# Designing a nanobody against a transcriptional regulator

The site on this transcriptional regulator posed a mixed chemical problem. Its helical, strand and loop segments put aliphatic and aromatic side chains among lysines and hydrogen-bonding groups, so a binder had to cover nonpolar surface while accommodating polar neighbors.

Target sequence: MNPKIPTLTKAEEQVMQYLWTVKKGFLKDILEQFSTPKPHTNTVSTILKILIEKGYVNYTLQGRQHEYFPLISQKQYSGKSLSGLVENYFSGSYKNAVSFLVEKNELTVEDLELLLHELKNKR

Starting nanobody (VHH): QVQLQESGGGLVEAGGSLRLSCLGSGLTFSSWSFGWFRQAPGKEREFVASIGDEDDTTNYADSVKGRFTISRDNAKNTVYLQMSSLKPEDTAVYYCAGINIFFGRVWGQGTQVTVSS

Computed backbone of the complex, before any changes:
Amino acid sequence: MNPKIPTLTKAEEQVMQYLWTVKKGFLKDILEQFSTPKPHTNTVSTILKILIEKGYVNYTLQGRQHEYFPLISQKQYSGKSLSGLVENYFSGSYKNAVSFLVEKNELTVEDLELLLHELKNKR
Amino acid sequence: QVQLQESGGGLVEAGGSLRLSCLGSGLTFSSWSFGWFRQAPGKEREFVASIGDEDDTTNYADSVKGRFTISRDNAKNTVYLQMSSLKPEDTAVYYCAGINIFFGRVWGQGTQVTVSS
Repeated sequence: MNPKIPTLTKAEEQVMQYLWTVKKGFLKDILEQFSTPKPHTNTVSTILKILIEKGYVNYTLQGRQHEYFPLISQKQYSGKSLSGLVENYFSGSYKNAVSFLVEKNELTVEDLELLLHELKNKR
Repeated sequence: QVQLQESGGGLVEAGGSLRLSCLGSGLTFSSWSFGWFRQAPGKEREFVASIGDEDDTTNYADSVKGRFTISRDNAKNTVYLQMSSLKPEDTAVYYCAGINIFFGRVWGQGTQVTVSS
């Protein structure tokens, strides 16, 4: 197994959520996503540095400022997060996870039939 | 084993064009983000361009914006860097990199681009 991309803390994940929302931006654009009271500028810049080290974020230079952008898409992150839930709480069984959602009325059998039809038409 | 292999480098006159290719093997290409980096002699490796796992998410270093275009063809497992209006300062070894949250980061071996004045 290749070296894995490190996991995120809650704070790191929050910064990533804001970065995915803005698509790319300067530190001030990310700070504007926080509700009041806003974190200290140094706190967010430190988190961005950690995210760069973890391989989630890179930047370009615009004059003297860094314009940050994600390297890991929200789609990729969501896939790994779901896989982790399935592994940790459903014994690695995606069937069990889907069955759980059906039992909780979060998915219906009709939803599953429609999805199956769509997947077969995609080949 | 995931592997990336660059090609298309060479010698070109200033003002000229080159297209670099990065062929991936051992991967589901559409789930990866890719980038091009370059390293000139005596300098640190620098970011050139990136493309996300959806084609509308590209980023460019200011030094190449408007002259270089990154693209991908998932059916051919290939990422491209179209370089136009080349300058001597674009001379470097160009590296392809891929990143995927499950598999980490993978680098190619590099291809030399030399721009003569």

Numbering runs sequentially along each chain rather than following an antibody scheme, and all mutations are in the binder. Every structure and outcome here was computed, not measured.

At the start, the binder's CDR3 covered a largely hydrophobic patch, with Ile101 touching target Ile5, Tyr56, Ile72, Gln76, Tyr77 and Lys80. CDR1 and CDR2 supplied hydrogen bonds, and framework Phe47 rested against target Thr60 and Phe69. Each round modified the best design so far and was compared with it.

## Round 1: Ser31Phe, Asp53Glu, Asn59Asp

After Ser31Phe, Asp53Glu and Asn59Asp, the binder showed a large loss in predicted affinity. In CDR1, Ser31 had grazed target Gln76. In CDR2, Asp53 had hydrogen-bonded to target Ser73, while Asn59 had bonded to target Lys24 and lain against Phe69. The variant could not be placed reliably, leaving its contacts unknown and the blame unassigned.

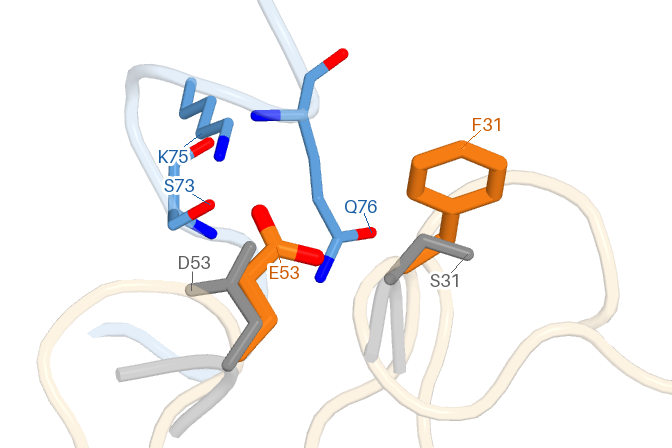
Asp53Glu and Ser31Phe, laid onto the earlier design's pose near target Ser73, Lys75 and Gln76, with old side chains gray, new ones orange and target residues blue. Throughout, dashed lines are the polar contacts of just the one model drawn; some don't hold up in repeat predictions, and the text doesn't count them.

## Round 2: Asn59Asp

Introducing Asn59Asp alone sharply lowered predicted binding, again leaving no trustworthy pose. An acid might seem a natural partner for target Lys24, but this position also lay against target Phe69. A charge may be costly to bury beside that ring, and aspartate lacks the amide's hydrogen-bond donor.

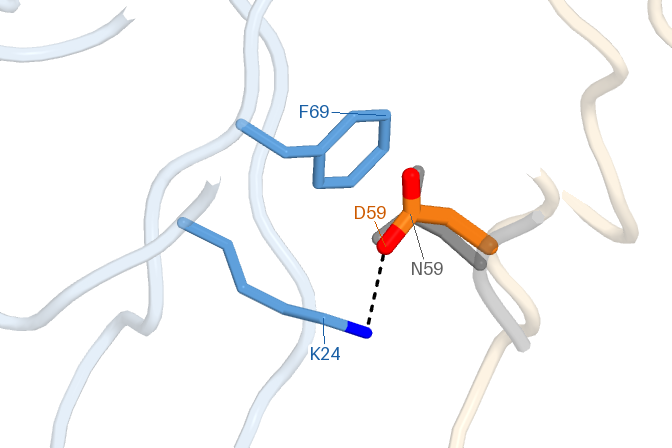
Asn59Asp with target Lys24 and Phe69.

## Round 3: Asp53Tyr

The Asp53Tyr variant was predicted to engage the target far less strongly than the best design so far. Its position on the target was uncertain. A bulky phenol probably could not reproduce the short carboxylate's hydrogen bond to target Ser73.

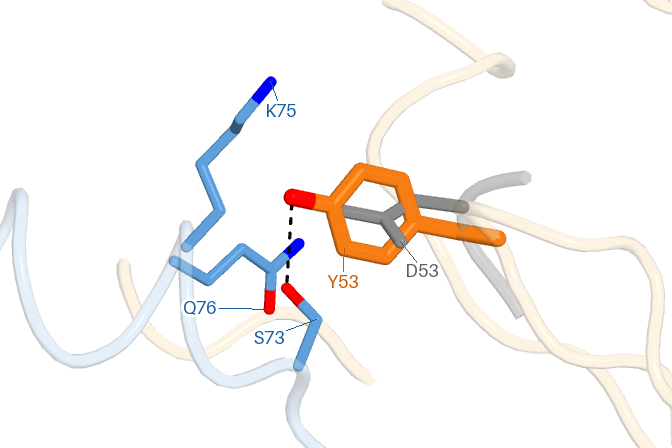
Asp53Tyr with target Ser73, Lys75 and Gln76.

## Round 4: Ser33Gln, Ser50Tyr, Gly104Val

For Ser33Gln, Ser50Tyr and Gly104Val together, predicted binding worsened greatly. Ser33 in CDR1 had hydrogen-bonded to target Gln76 and the Leu71 backbone. Ser50 in CDR2 had brushed target Phe69, and Gly104 in CDR3 had skimmed target Pro3 and Ile5. All three replacements added bulk, so crowding was plausible, but no dependable pose emerged to show it.

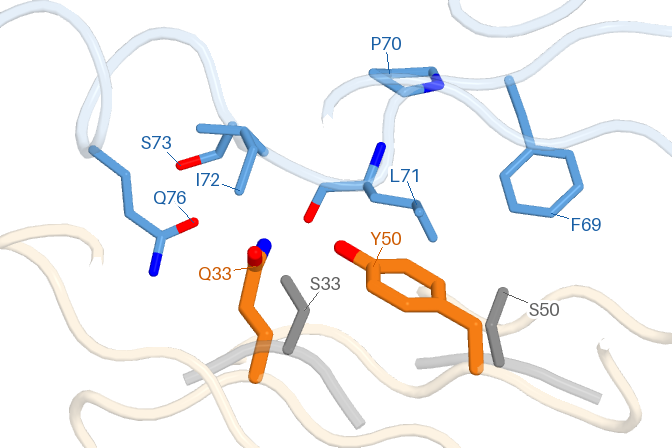
Ser33Gln and Ser50Tyr with target Phe69, Leu71, Ser73 and Gln76.

## Round 5: Ser33Pro, Ser50Asn

With Ser33Pro and Ser50Asn in place, the binder badly underperformed the best design so far in the prediction and could not be docked with confidence. Proline removed the hydroxyl facing target Leu71 and Gln76 and restricted the backbone, while asparagine put a larger polar group near target Phe69. Either could have been responsible.

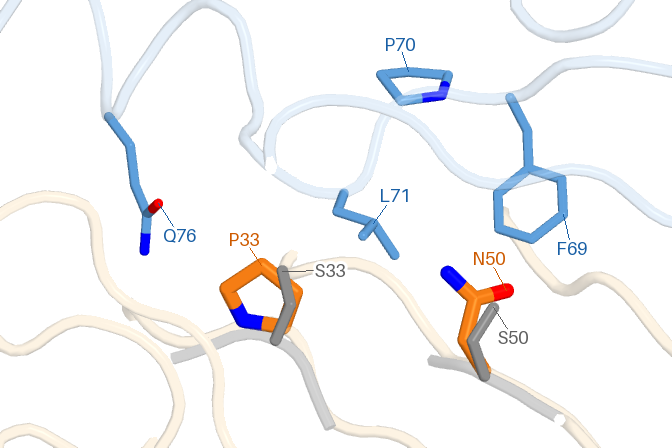
Ser33Pro and Ser50Asn with target Phe69, Leu71 and Gln76.

## Round 6: Arg105Phe

After Arg105Phe, the binder showed a gain in predicted affinity, and the mutation was carried forward. This CDR3 arginine had only grazed target Leu71, whereas phenylalanine settled against both Gly55 and Leu71. A flat, neutral ring probably suited that surface better than a flexible cation. Elsewhere, binder Asp55 gained a salt bridge to target Lys23, and binder Ile99 lost contact with target Ile5 and Gly55.

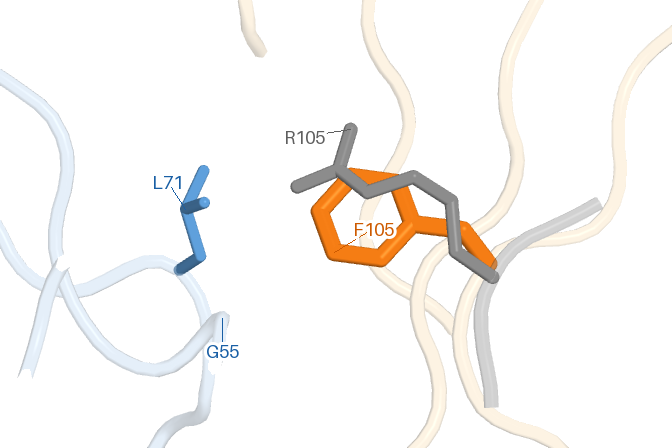
Arg105Phe with target Gly55 and Leu71.

## Round 7: Ile99Trp, Phe102Asp

Introducing Ile99Trp and Phe102Asp in CDR3 raised predicted binding, and both were kept. Tryptophan preserved isoleucine's contact with target Leu71 and added a hydrogen bond to its backbone, while binder Ser33 lost its own bond there. Aspartate replaced phenylalanine's nonpolar contact with target Lys80 by a salt bridge. Binder Asp53 also gained a bond to target Gln76. Both mutations made chemical sense, but neither was tested alone.

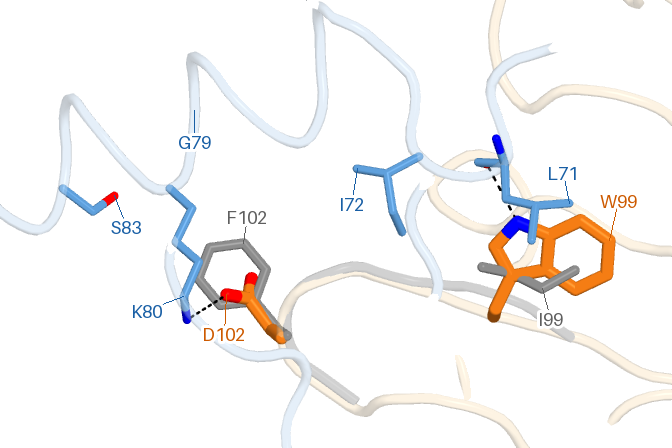
Ile99Trp and Phe102Asp with target Leu71, Ile72 and Lys80.

## Round 8: Trp99Ser, Asp102Trp

The Trp99Ser, Asp102Trp variant was predicted to engage the target far less strongly than the best design so far. Serine lost the bond to the target Leu71 backbone and made only faint contacts. Tryptophan at 102 lay against target Lys80 and Ser83 but could not form the salt bridge, and binder Phe105 slipped off Leu71. Moving the aromatic bulk along the loop apparently did not replace these specific interactions.

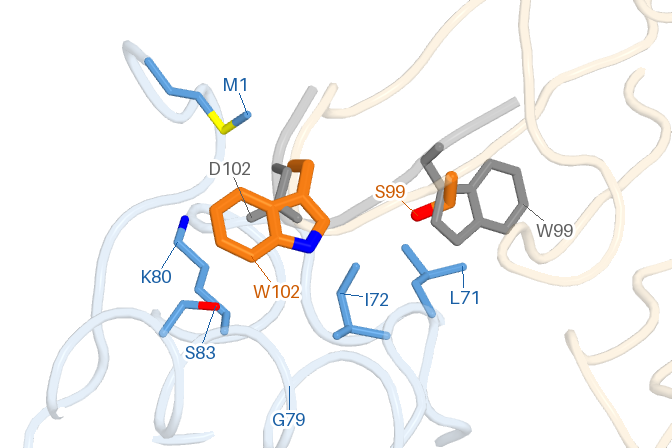
Asp102Trp and Trp99Ser with target Leu71, Ile72, Lys80 and Ser83.

## Round 9: Ser33Gly, Gly52Asp, Asn100His

For Ser33Gly, Gly52Asp and Asn100His, predicted binding improved, and all three were carried forward. Histidine in CDR3 rested against target Gln76, which asparagine had only brushed. Position 33 touched the target lightly before and after, and position 52 in CDR2 made no lasting contact either way.

Elsewhere, the binder's Ser31 backbone bonded to target Gln76, its Glu54 bonded to the target Lys75 backbone, and its Phe105 reached target Ile5. This suggested a closer overall fit, though no single mutation could be credited.

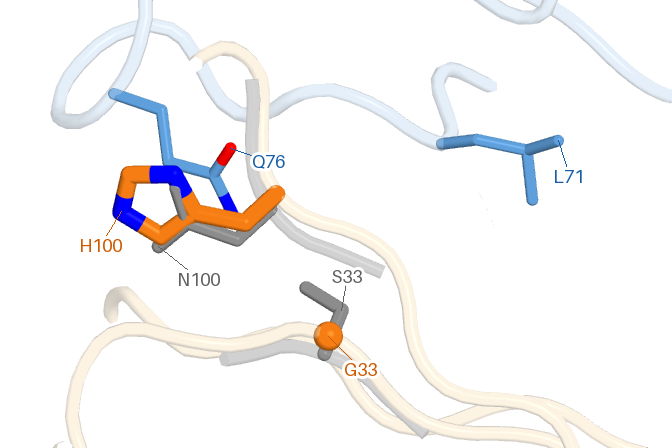
Asn100His and Ser33Gly with target Leu71 and Gln76.

## Round 10: Gly33Ser, Asp56Gly, Phe105Lys

With Gly33Ser, Asp56Gly and Phe105Lys in place, the binder was predicted to underperform the best design so far. Lysine gave up the ring's contacts with target Ile5, Gly55 and Leu71 and merely brushed Asn2, echoing the earlier arginine. Ser33 regained its bond to the target Leu71 backbone as binder Trp99 lost its own, hinting that they competed. Position 56 in CDR2 had no stable contact in either form.

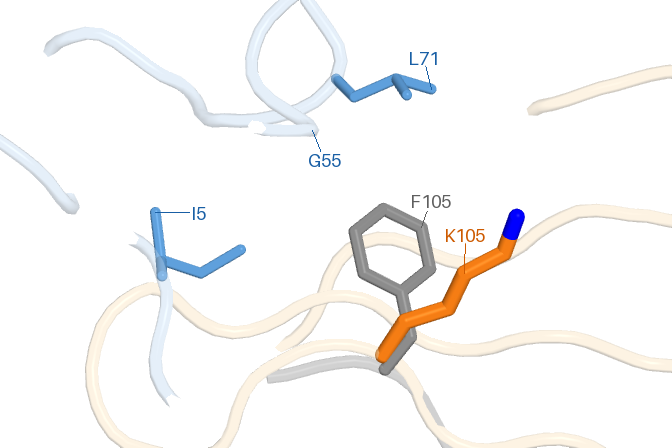
Phe105Lys with target Ile5, Gly55 and Leu71.

## Round 11: Asp53Leu, Thr58Ile

After Asp53Leu and Thr58Ile, the binder showed a large loss in predicted affinity. Leucine still lay against target Gln76 but could not hydrogen-bond to it or to Ser73. Position 58 lost its backbone bond to target Lys24, and binder Glu54 and Asp55 let go of target Lys75 and Lys23. The two hydrophobic replacements appeared to unravel much of CDR2's polar network.

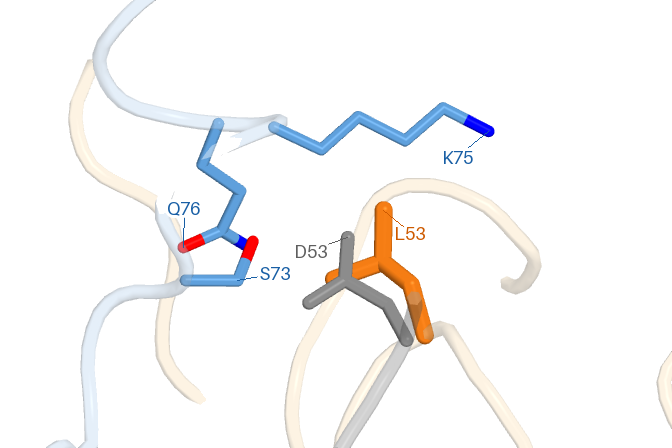
Asp53Leu with target Ser73, Lys75 and Gln76.

## Round 12: Ser31Pro, Ile101Arg, Gly104Glu

Introducing Ser31Pro, Ile101Arg and Gly104Glu greatly lowered predicted binding and left the pose unresolved. Proline constrained a backbone that had bonded to target Gln76. Arginine brought charge to the hydrophobic patch beside target Lys80, and glutamate added bulk near target Pro3 and Ile5. Each was a plausible cause.

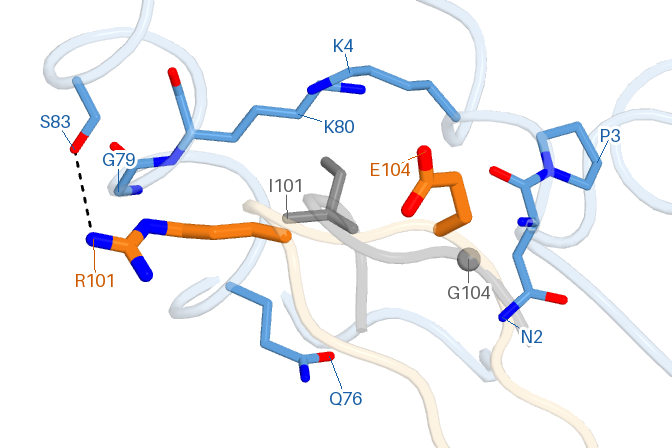
Ile101Arg and Gly104Glu with target Pro3, Gln76 and Lys80.

## Round 13: Ser50Pro, Thr57Gly

The Ser50Pro, Thr57Gly variant was predicted to engage the target less strongly than the best design so far. Proline made fuller contact with target Phe69 than serine had, while glycine lost threonine's slight touch on target Lys23. Binder Phe47 shifted from target Thr60 toward Asn58 and Leu71, and binder Asp53 lost its bond to target Ser73. The added packing seemingly did not repay the disturbance to CDR2.

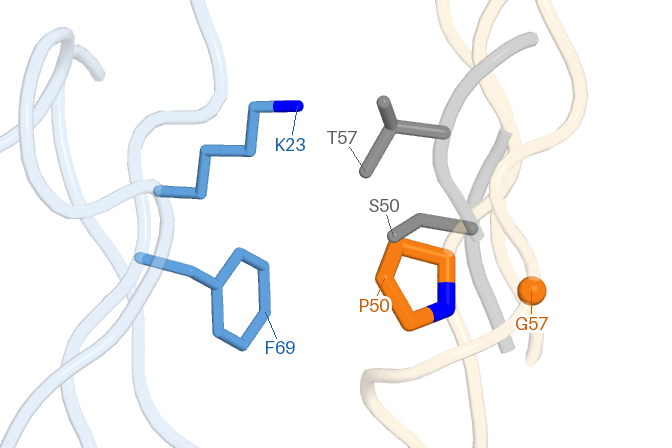
Ser50Pro and Thr57Gly with target Lys23 and Phe69.

## Round 14: Asp53Leu, Asn59Ile

For Asp53Leu with Asn59Ile, predicted binding worsened greatly. The new side chains kept their nonpolar contacts, with target Gln76 and Phe69 respectively, but the hydrogen bonds to target Ser73, Gln76 and Lys24 disappeared. Binder Ile101 also lost target Ile5 and Tyr56. Similar size evidently could not stand in for the polar groups.

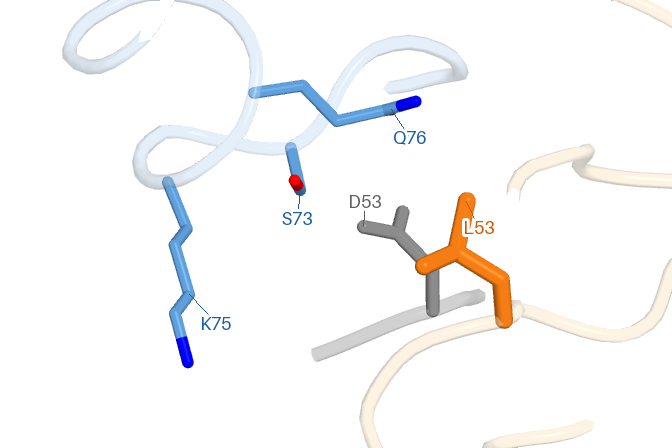
Asp53Leu with target Ser73, Lys75 and Gln76.

## Round 15: Trp32Val

With Trp32Val in place, the binder roughly matched the best design so far in predicted binding, and the mutation was not adopted. Both side chains at this CDR1 position only skimmed target Gln76, suggesting that the indole contributed little. Binder Glu54 lost its bond to the target Lys75 backbone without evident cost.

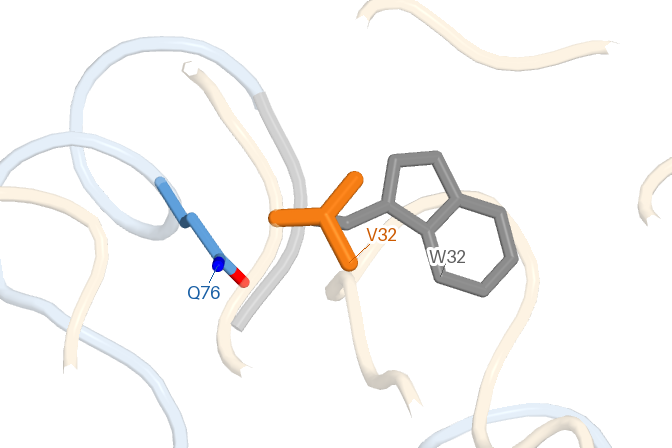
Trp32Val with target Gln76.

## Round 16: Thr58Trp, Asn59Trp, Phe105Tyr

After Thr58Trp, Asn59Trp and Phe105Tyr, the binder showed a loss in predicted affinity. Position 58 lost its backbone bond to target Lys24. Trp59 traded its predecessor's Lys24 bond for one to the target Lys23 backbone and spread over Lys24, Phe69 and Pro70. Tyr105 bonded to the target Gly55 backbone but left Leu71.

Meanwhile, binder Asp53 lost target Gln76, the salt bridge to target Lys23 broke, and binder Lys65 approached the like-charged target Lys24. These costs may have outweighed the new contacts.

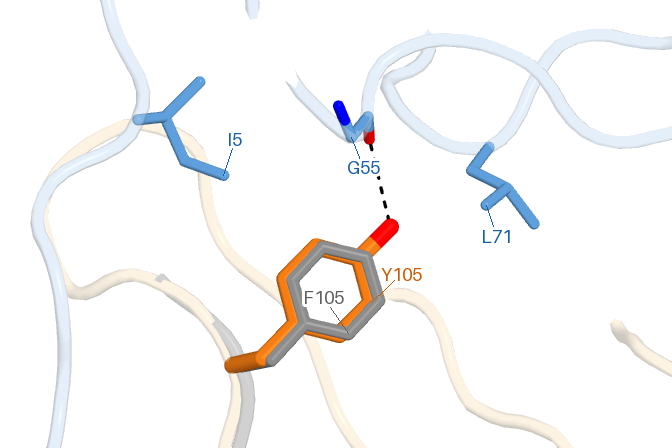
Phe105Tyr with target Ile5, Gly55 and Leu71.

## Round 17: Ile101Leu, Asp102Ser, Gly104Glu

Introducing Ile101Leu, Asp102Ser and Gly104Glu sharply lowered predicted binding. Leucine retained all of isoleucine's contacts and added a backbone bond to target Lys80. Serine, however, forfeited the Lys80 salt bridge. Glutamate only grazed the target's N-terminal segment, and neighboring binder Phe105 lost target Gly55 and Leu71. The contacts implicated positions 102 and 104 more than 101, without isolating either.

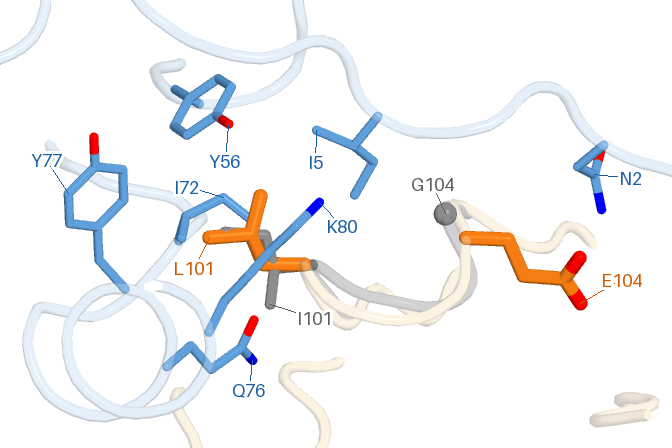
Ile101Leu and Gly104Glu with target Asn2, Ile5, Tyr56, Gln76 and Lys80.

## Round 18: Thr58Gln

The Thr58Gln variant was predicted to engage the target about as strongly as the best design so far, and was not adopted. The bond to target Lys24 came from the binder's backbone and survived the exchange. It had been lost in the isoleucine and tryptophan variants, though both carried other mutations.

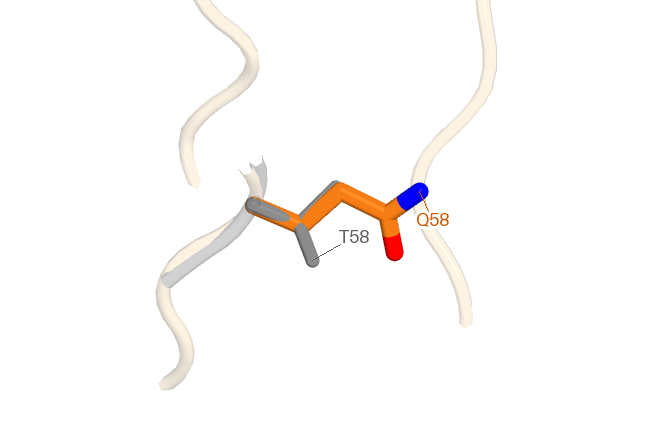
Thr58Gln, with no target residue close enough to be drawn.

## The final design

The best design overall came from round 9 and carried Ser33Gly, Gly52Asp, Ile99Trp, Asn100His, Phe102Asp and Arg105Phe. It was predicted to bind far better than the start, with a confidently modelled interface.

Final sequence: QVQLQESGGGLVEAGGSLRLSCLGSGLTFSSWGFGWFRQAPGKEREFVASIDDEDDTTNYADSVKGRFTISRDNAKNTVYLQMSSLKPEDTAVYYCAGWHIDFGFVWGQGTQVTVSS

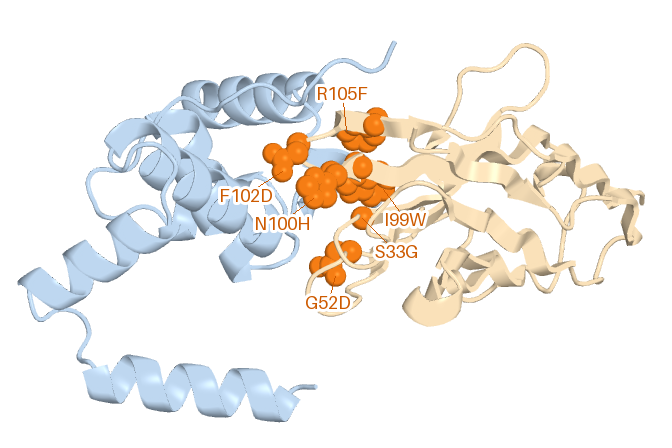
The final complex, with the target pale blue, the binder pale orange and side chains that differ from the start as orange spheres.

## What this target wants from a binder

The predictions favored a hydrophobic CDR3 with well-placed polar contacts. Binder position 101 suited a branched aliphatic side chain, filling the patch around target Ile5, Tyr56, Ile72 and Tyr77. Phenylalanine at 105, covering target Ile5, Gly55 and Leu71, was the only gain traced to a single mutation. Tryptophan at 99 against target Leu71, histidine at 100 against Gln76 and aspartate at 102 opposite Lys80 were supported as parts of combinations.

In CDR2, the predictions favored short polar side chains: Asp53 for target Ser73 and Gln76, and neutral Asn59 for target Lys24 and Phe69. Every variant replacing either fared worse. Binder Asp55 paired with target Lys23, and framework Phe47 covered target Thr60 and Phe69. Position 32 tolerated valine, and position 58 tolerated glutamine.

The predictions argued against an acid at 59, a cation at 105, and trading CDR2 hydrogen bonds for hydrophobic bulk. They also favored keeping positions 33, 50 and 104 small, although that evidence came only from combined mutations.